# Substitutions in a minibinder against a bacterial ferredoxin-type protein

Our target was a bacterial 2Fe-2S ferredoxin-type domain-containing protein.

Target sequence: MLVKSEGTNSQIEVIVDGDSHHFELAENGDTILDAAIAIDADVPFACKGGVCCACKAKVMEGSVKMDVNYALDEDEVEEGYILTCQSHPTSDKVVIDFDEI

Starting minibinder: SSKRKKKRLERYKNLPPLEVVVKDFYDLLELMYKYEGYPEIREILFRFLLLRNAILNSKDEDDVKEMYYASYNSFKRTRIRVLEIINQ

Computed backbone of the complex, before any changes:
């Protein structure tokens, strides 16, 4: 019986300026924002500290968790908005859209 | 590209002029510095200083505008939170 690695990565798609970017990311790894920057996606950000909405995006598929959130209100979170600088995937596939406002 | 950045800025066309947003940002920093003896205010201030540093290090005018505009509602909400902390 094979034991699957607990470090199985999520499949992440990031949409920014109409372009799709794909990468894998573990829940206990980098933030979604940092991972997107690492593969040269032109994603917006500023503080990386959870106090601004420069890195705001909408989850179109899947789920994430945020480390902190000082910038989004309850209604925005309910609508699926996230701070990508604080976000980690919690589902096998996650689609995140920086263009959906 | 500059063209794509300008498209993103259209999302914020109904916000106050940039000068007002910048003034509100620095007013908030000044308020938090005054009350940095409160641990929660010091934590928030530290994170806003990361934002200021990102803005000051940017060489792209449209990026600077977007940083300010994307953060404006956070400035307003944070001012309320700071005043709540001070008044208990």
């Amino acid at each position: 019986m094979l034991v699957k690695s607990e470090g199985t990565n999520s499949q992440i798609e990031v949409i920014v300026d109409g372009d799709s970017h794909h990468f894998e990311l573990a829940e206990n790894g980098d933030t979604i924002l940092d991972a997107a920057i690492a593969i040269d996606a032109d994603v917006p950000f500023a503080c990386k500290g959870g106090v601004c909405c420069a890195c705001k995006a909408k989850v179109m598929e899947g789920s994430v968790k945020m480390d902190v959130n000082y910038a989004l209100d309850e209604d925005e979170v309910e609508e699926g908005y996230i701070l990508t600088c604080q976000s980690h995937p919690t589902s096998d596939k996650v689609v995140i859209d920086f263009d959906e406002i | 590209s500059s063209k794509r950045k300008k498209k993103r800025l259209e999302r914020y066309k109904n916000l106050p002029p940039l000068e007002v947003v910048v003034k509100d940002f620095y007013d908030l920093l000044e308020l938090m510095y005054k009350y940095e003896g409160y641990p929660e205010i010091r934590e928030i201030l530290f994170r806003f200083l990361l934002l200021r540093n990102a803005i000051l290090n940017s060489k792209d005018e449209d990026d600077v505008k977007e940083m300010y505009y994307a953060s404006y509602n956070s400035f307003k909400r944070t001012r309320i939170r700071v005043l709540e902390i001070i008044n208990q």

Every structure and binding outcome here came from computational prediction, and none was measured.

## Step 1: R to K at position 8, R to L at position 47, E to D at position 66

Together, these substitutions were predicted to weaken binding, and the starting design remained our baseline. Binder R47, in helix 3, had hydrogen-bonded to the backbone of target G49 and lain against G49, V51, V68 and Y70. Positions 8 and 66 had made no lasting contact. The variant could not be placed reliably, but leucine's inability to supply that hydrogen bond was a plausible cause.

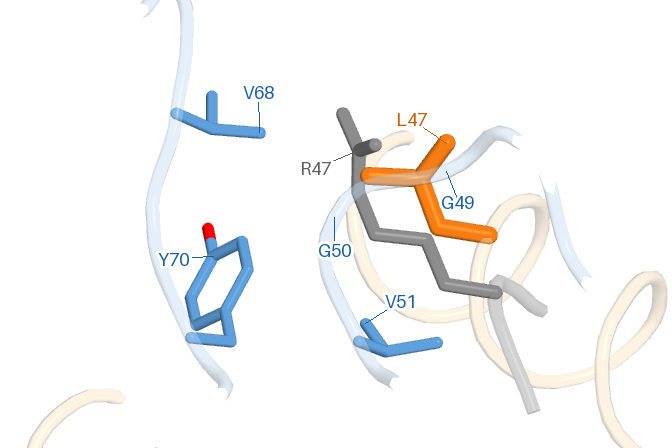
R to L at position 47 near target G49, V51, V68 and Y70, with the old side chain gray, the new one orange and target residues blue. Dashes in these pictures mark polar contacts in a single prediction; the text follows the consensus of the predictions, so the two can differ.

## Step 2: E to F at position 66, R to M at position 77

This pair in helix 4 was predicted to be beneficial and became the baseline. Binder E66 had offered no stable contact, whereas F66 rested on target P44 and A54. At position 77, methionine traded arginine's hydrogen bond to the target A71 backbone for packing along A71, L72 and D73. Binder R8 also reached target P44. The added nonpolar contact may have helped, though we could not separate the two substitutions.

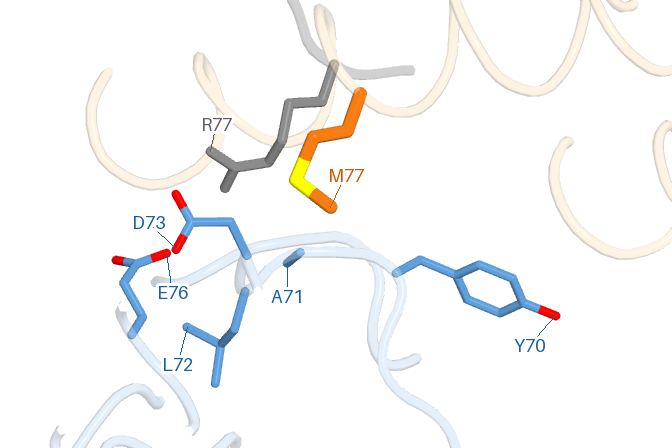
R to M at position 77, beside target A71, L72 and D73.

## Step 3: E to K at position 43, L to Y at position 50, F to H at position 66

Predicted binding weakened sharply, so we kept the baseline. Binder E43 had only grazed target Y70, but L50 had sat against target C47, and F66 against P44 and A54. No reliable arrangement of the new complex emerged. A bulkier residue at 50 and a more polar ring at 66 were both suspects.

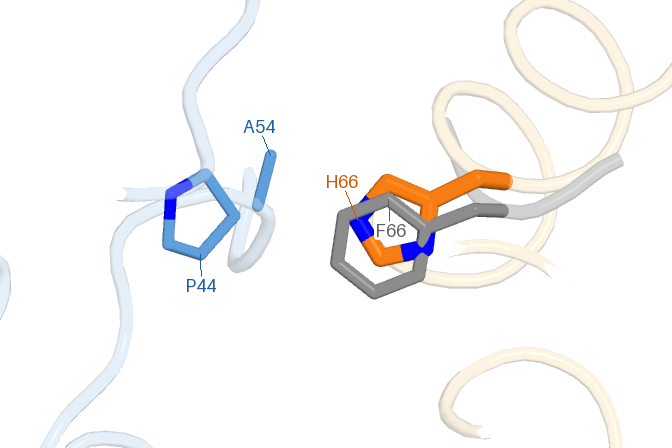
F to H at position 66, near target P44 and A54.

## Step 4: K to R at position 7, M to R at position 77

Here the prediction was neutral, and the baseline stayed. In helix 1, binder R7 formed a salt bridge with target D17 that lysine had not made. R77 recovered its hydrogen bond to the target A71 backbone and still touched D73, but gave up methionine's packing on A71 and L72. Notice that a new salt bridge brought no net gain.

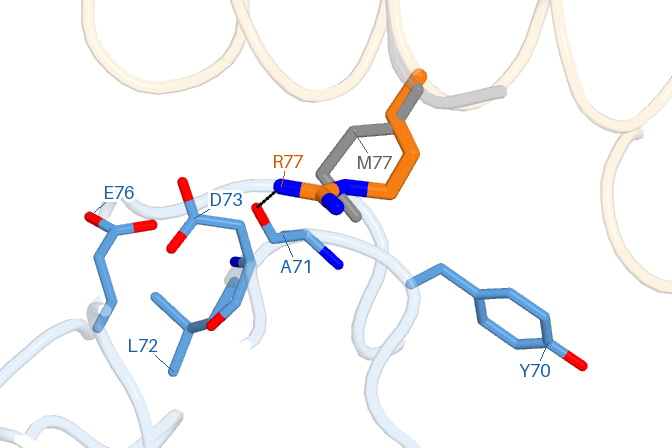
M to R at position 77, beside target A71, L72 and D73.

## Step 5: R to E at position 8, R to E at position 11

Reversing two charges in helix 1 was predicted to be neutral, and neither substitution was kept. Binder R8 had engaged target D17, D42 and P44, while E8 lay against I101 instead. Position 11 went from brushing the target's C-terminal stretch to no regular contact. Binder S1 and R4 found new partners, suggesting that this end of the binder could rearrange at little cost.

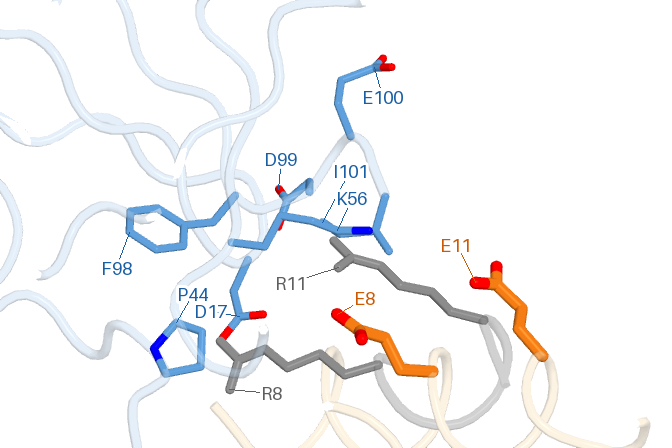
R to E at positions 8 and 11, near target D17, P44 and F98 through I101.

## Step 6: F to L at position 48, L to T at position 51, N to K at position 73, M to F at position 77

These four were predicted to be strongly deleterious and were dropped. Binder L48 still met target V51, and K73 gained salt bridges with target D73 and E76. But the smaller, polar T51 loosened leucine's hold on target C47 and C52, and F77 merely skimmed Y70 and A71. The backbone hydrogen bond between binder A70 and target C53 also disappeared. The new charge pairs apparently could not offset these losses.

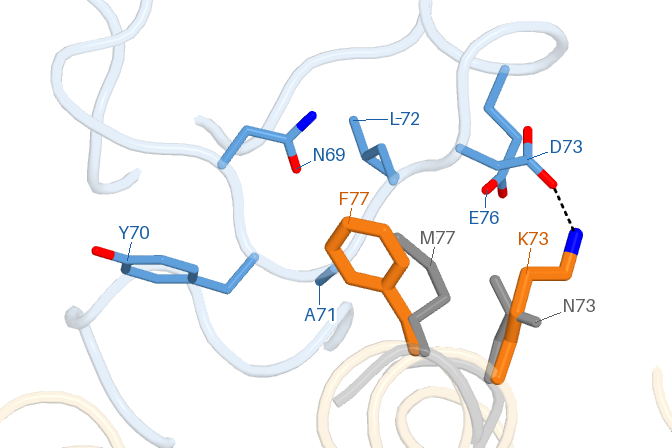
M to F at position 77 and N to K at position 73, near target A71, D73 and E76.

## Step 7: A to K at position 54, L to E at position 56, M to R at position 77

This combination was predicted to strengthen binding, giving us a new baseline. In helix 3, the longer K54 extended alanine's contact with target A46 to F45, while position 56 stayed off the interface. Binder R77 hydrogen-bonded to the target A71 backbone and paired with D73 and E76, acidic partners that suit arginine. Binder L51 and S71 lost contact with target C52. Since restoring R77 had been part of a neutral step earlier, we could not credit it alone.

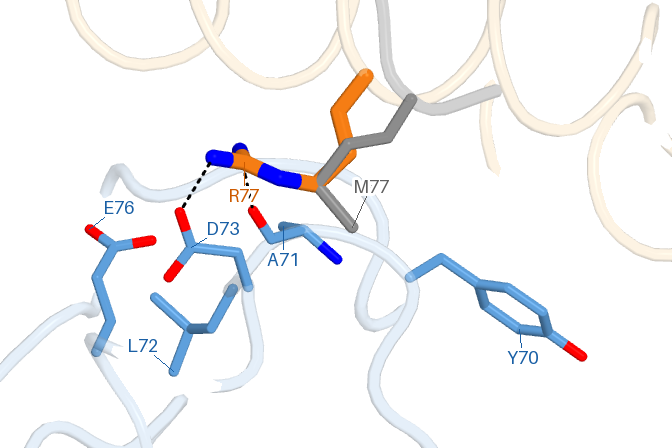
M to R at position 77, with target A71, D73 and E76.

## Step 8: N to S at position 57, N to R at position 73

Predicted binding was essentially unchanged, as was our baseline. Binder position 57 made no consistent contact either way. R73 gained a salt bridge with target E76 but came close to the positive target K56. Meanwhile, binder R77 lost its bonds to target E76 and A71, so the two arginines may simply have competed.

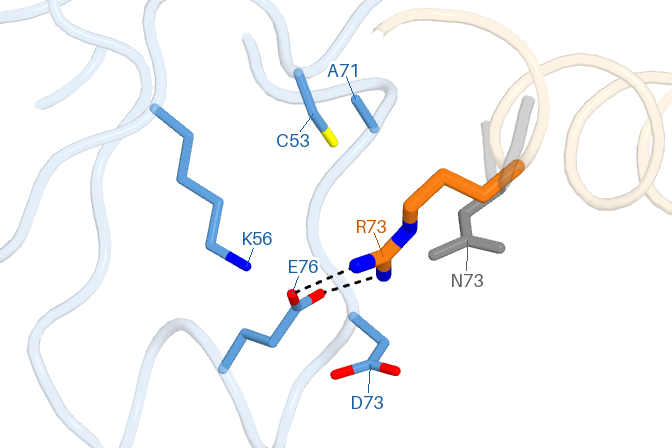
N to R at position 73, near target K56 and E76.

## Step 9: E to Q at position 36, R to K at position 42, N to S at position 57, T to V at position 78

The set was predicted to be beneficial, and all four were carried forward. Only position 78, in helix 4, touched the target: threonine had grazed Y70, and the similarly sized but nonpolar valine settled against its ring. The binder also shifted. Its L51 met target V51, S71 regained C52 and S1 hydrogen-bonded to D17, while R4 and R8 each lost a salt bridge. Valine offered a reasonable explanation, though it was not isolated.

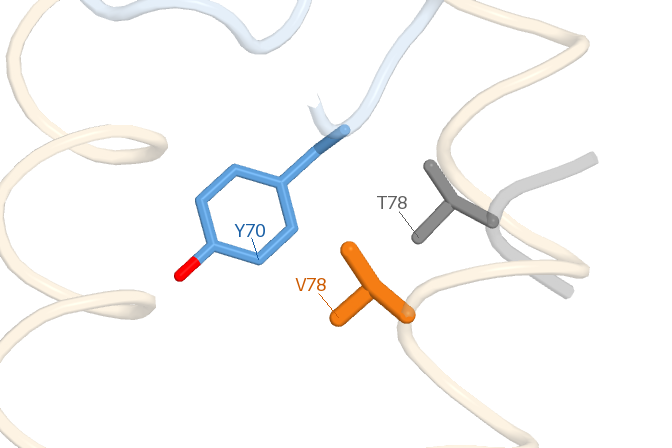
T to V at position 78, beside target Y70.

## Step 10: R to Y at position 11, L to Y at position 50, N to D at position 73

A large predicted weakening left the baseline in place. Binder Y11 lost arginine's contact with target I101. Binder N73 had hydrogen-bonded to target A71 and D73, whereas aspartate, perhaps repelled by that acidic loop, only brushed A71. Y50 pressed on target C47 more than leucine had, yet its neighbour L51 lost target V51.

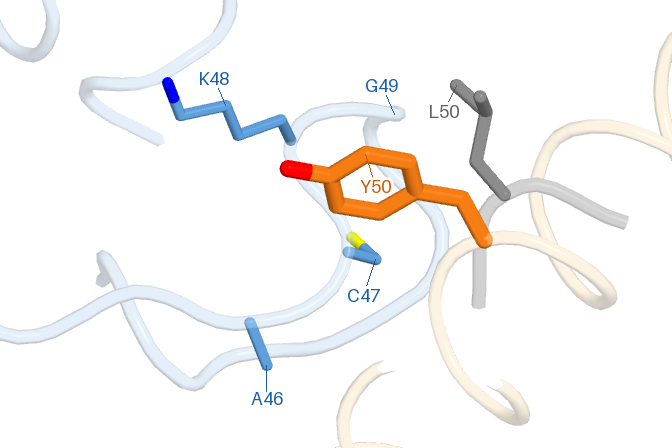
L to Y at position 50, near target A46 through G49.

## Step 11: R to Y at position 47, S to W at position 71

Two larger rings were predicted to be highly deleterious, and we kept neither. Binder Y47 lay on target K48 and G49 without arginine's hydrogen bonds to G49 and Q86. In helix 4, S71 had fitted against target C52, but tryptophan hardly reached it. Binder L51 also came away from target C47 and V51, as we might expect if extra bulk held the surfaces apart.

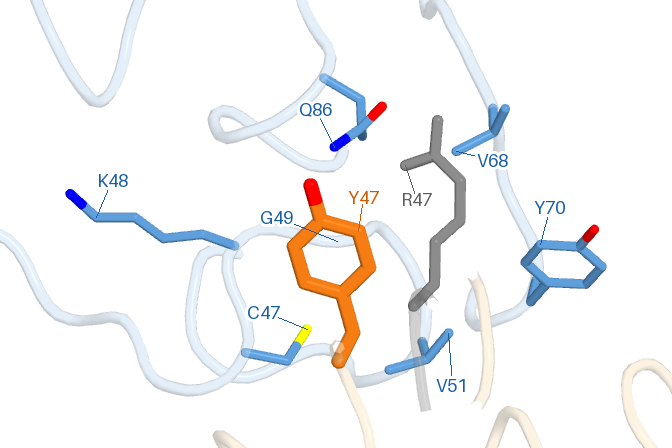
R to Y at position 47, near target K48, G49, V68 and Q86.

## Step 12: R to N at position 47, S to M at position 71

This pair was also predicted to weaken binding greatly and was discarded. Binder N47 touched target G49 and V51 but made neither of arginine's hydrogen bonds, suggesting that polarity without reach was insufficient. M71 kept contact with target C52, while binder L51 lost target V51 and M67 lost A46.

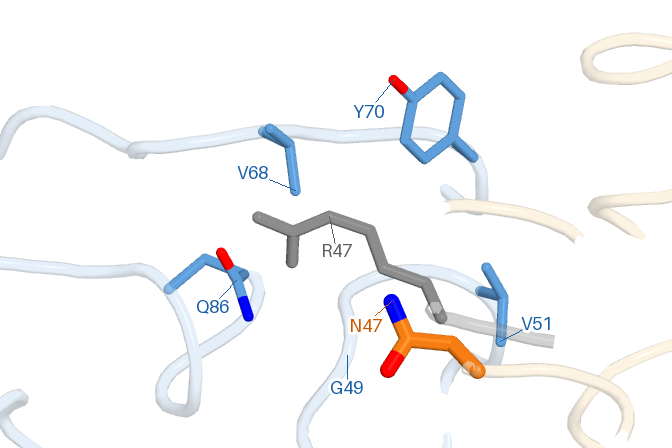
R to N at position 47, near target G49, V51 and Q86.

## Step 13: S to P at position 1, K to R at position 54, R to P at position 77

The predicted effect was severely deleterious, so the baseline held. Binder R54 added a hydrogen bond to the target A46 backbone, but P1 lost serine's bonds to target D17 and D42. P77 gave up the hydrogen bond and packing with target Y70 and the salt bridge to D73. The binder shifted, and proline, lacking a backbone NH, may also have disturbed helix 4.

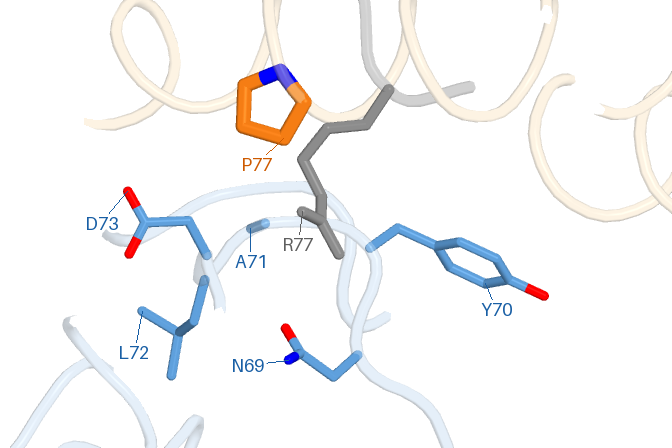
R to P at position 77, beside target Y70, A71 and D73.

## Step 14: Y to R at position 33, K to A at position 54, F to E at position 66, V to T at position 78

Binding was predicted to weaken substantially, and none of these was retained. Binder position 33, in helix 2, remained away from the target, and alanine at 54 still touched target A46. However, E66 lost phenylalanine's contact with target A54, and T78 lost valine's with Y70. Making those two nonpolar contact points polar was the likeliest cost.

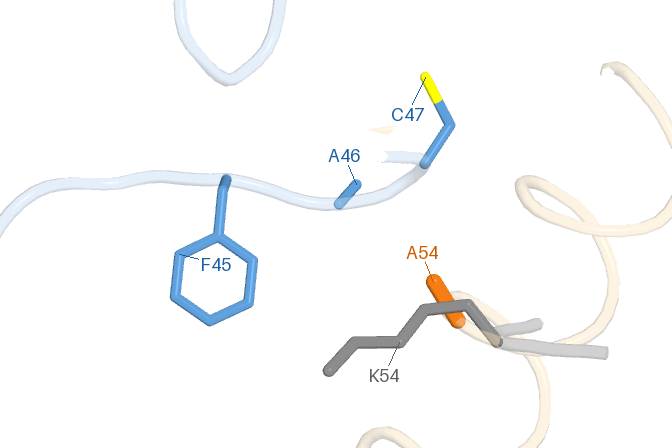
K to A at position 54, near target F45, A46 and C47.

## Step 15: R to M at position 4, F to V at position 66, S to F at position 71

We again saw a steep predicted weakening and kept the baseline. Binder M4 lay on target P44 and F98 but could not reproduce arginine's salt bridge to D17 or hydrogen bond to D42. V66 no longer reached target A54, and F71 scarcely touched C52. Position 66 may have needed size as well as hydrophobicity, and position 71 a small side chain.

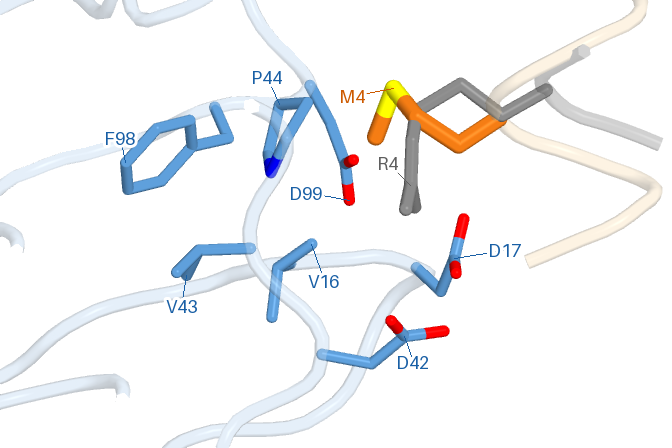
R to M at position 4, near target D17, D42, P44 and F98.

## Step 16: Y to L at position 12, I to S at position 44

These substitutions were predicted to be deleterious and were set aside. Binder position 12 only grazed target C53 in either form. At the start of helix 3, S44 still touched target Y70, though with less nonpolar surface to offer than isoleucine. Binder R47 lost packing on target G49, and L51 on C47, so the effect may have spread along the helix.

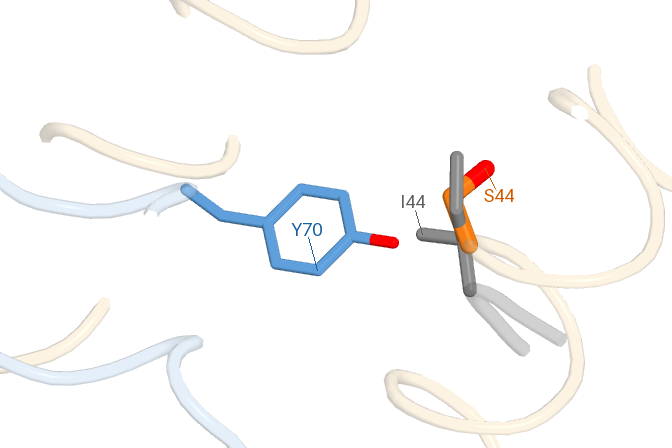
I to S at position 44, beside target Y70.

## Step 17: S to A at position 58, V to I at position 78

Even these conservative substitutions were predicted to weaken binding, and the baseline stood. Binder position 58, in a loop, had no steady partner before or after. I78 met target V51 in place of Y70, the binder moved, and its L51 lost target V51. One extra carbon may have been enough to alter the fit.

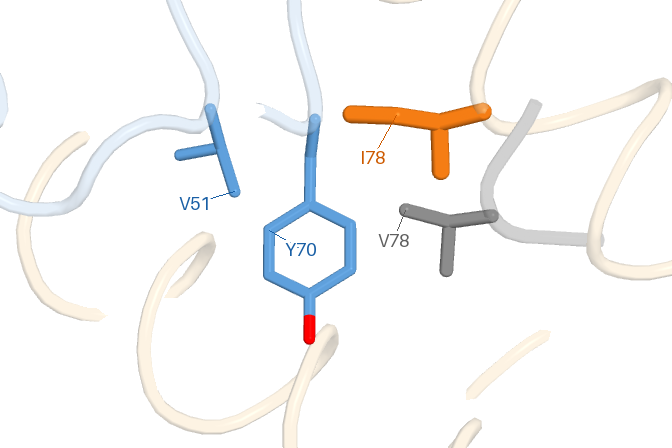
V to I at position 78, with target V51 and Y70.

## Step 18: R to L at position 47, A to S at position 70

The prediction was strongly deleterious, and we kept neither substitution. Binder L47 contacted target C47, G49 and V51 but lacked arginine's hydrogen bonds. Binder A70 had made a backbone-to-backbone hydrogen bond with target C53, whereas S70 only leaned against it. As the binder shifted, I44 also left target Y70. Packing seemed a poor replacement for those directional bonds.

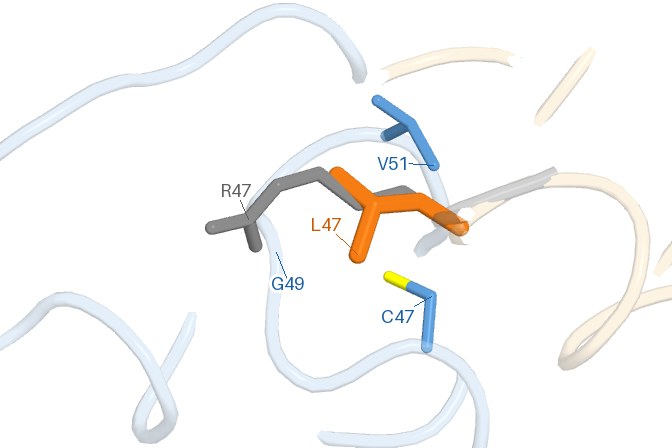
R to L at position 47 near target C47, G49 and V51, with the old binder overlaid on the new pose.

## Step 19: S to A at position 1, L to Y at position 50

Predicted binding weakened markedly, leaving the baseline unchanged. Binder A1 lost serine's hydrogen bonds to target D17 and D42. As in step 10, Y50 lay against target C47 while L51 lost target V51. Every variant with this tyrosine fared much worse, which suggested crowding, although it never appeared alone.

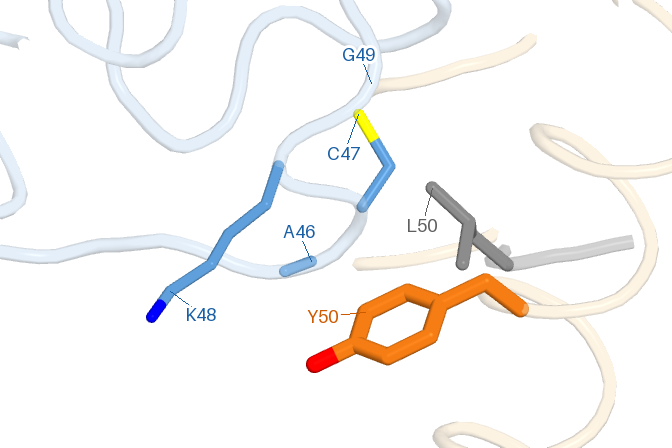
L to Y at position 50, beside target C47, K48 and G49.

## What this target wants from a binder

The best design came from step 9. It had a confidently modelled interface and was predicted to bind far better than the start. It carried Q36, K42, K54, E56, S57, F66 and V78, with position 77 back at arginine.

Final sequence: SSKRKKKRLERYKNLPPLEVVVKDFYDLLELMYKYQGYPEIKEILFRFLLLRNKIESSKDEDDVKFMYYASYNSFKRVRIRVLEIINQ

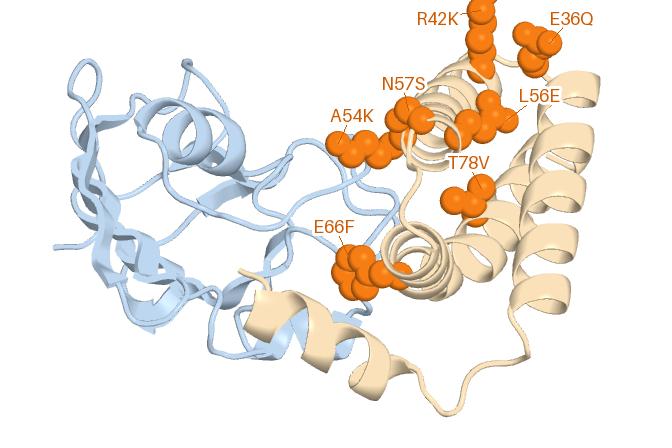
The final complex, with the target pale blue, the binder pale orange and side chains that differ from the start as orange spheres.

Because substitutions always came in groups, each preference is an inference. The predictions favored a close fit of helices 3 and 4 against the target's cysteine-rich loop. Binder R47 supplied long-reaching hydrogen bonds to target G49 and Q86, and every variant replacing it fared worse. Binder F48 and L51 provided nonpolar cover for target V51 and C47, while K54 and M67 rested on A46. Small residues suited the approach to the cysteines, with binder A70 bonding to the target C53 backbone, S71 meeting C52 and S74 bonding to the V51 backbone.

Around that core, the predictions favored a large hydrophobic ring at binder position 66, against target A54, and branched nonpolar residues, I44 and V78, against target Y70. Binder N73 and R77 suited the loop around target D73, though methionine was also tolerated at 77. Binder S1 and R4 engaged target D17 and D42, while charge at positions 8 and 11 appeared to matter little.

The predictions disfavored tyrosine at binder position 50, bulk at 71, proline at 77, and small or polar replacements at 44, 51 and 66. Above all, they argued against trading the close fit around the target's cysteines for extra salt bridges at the edge.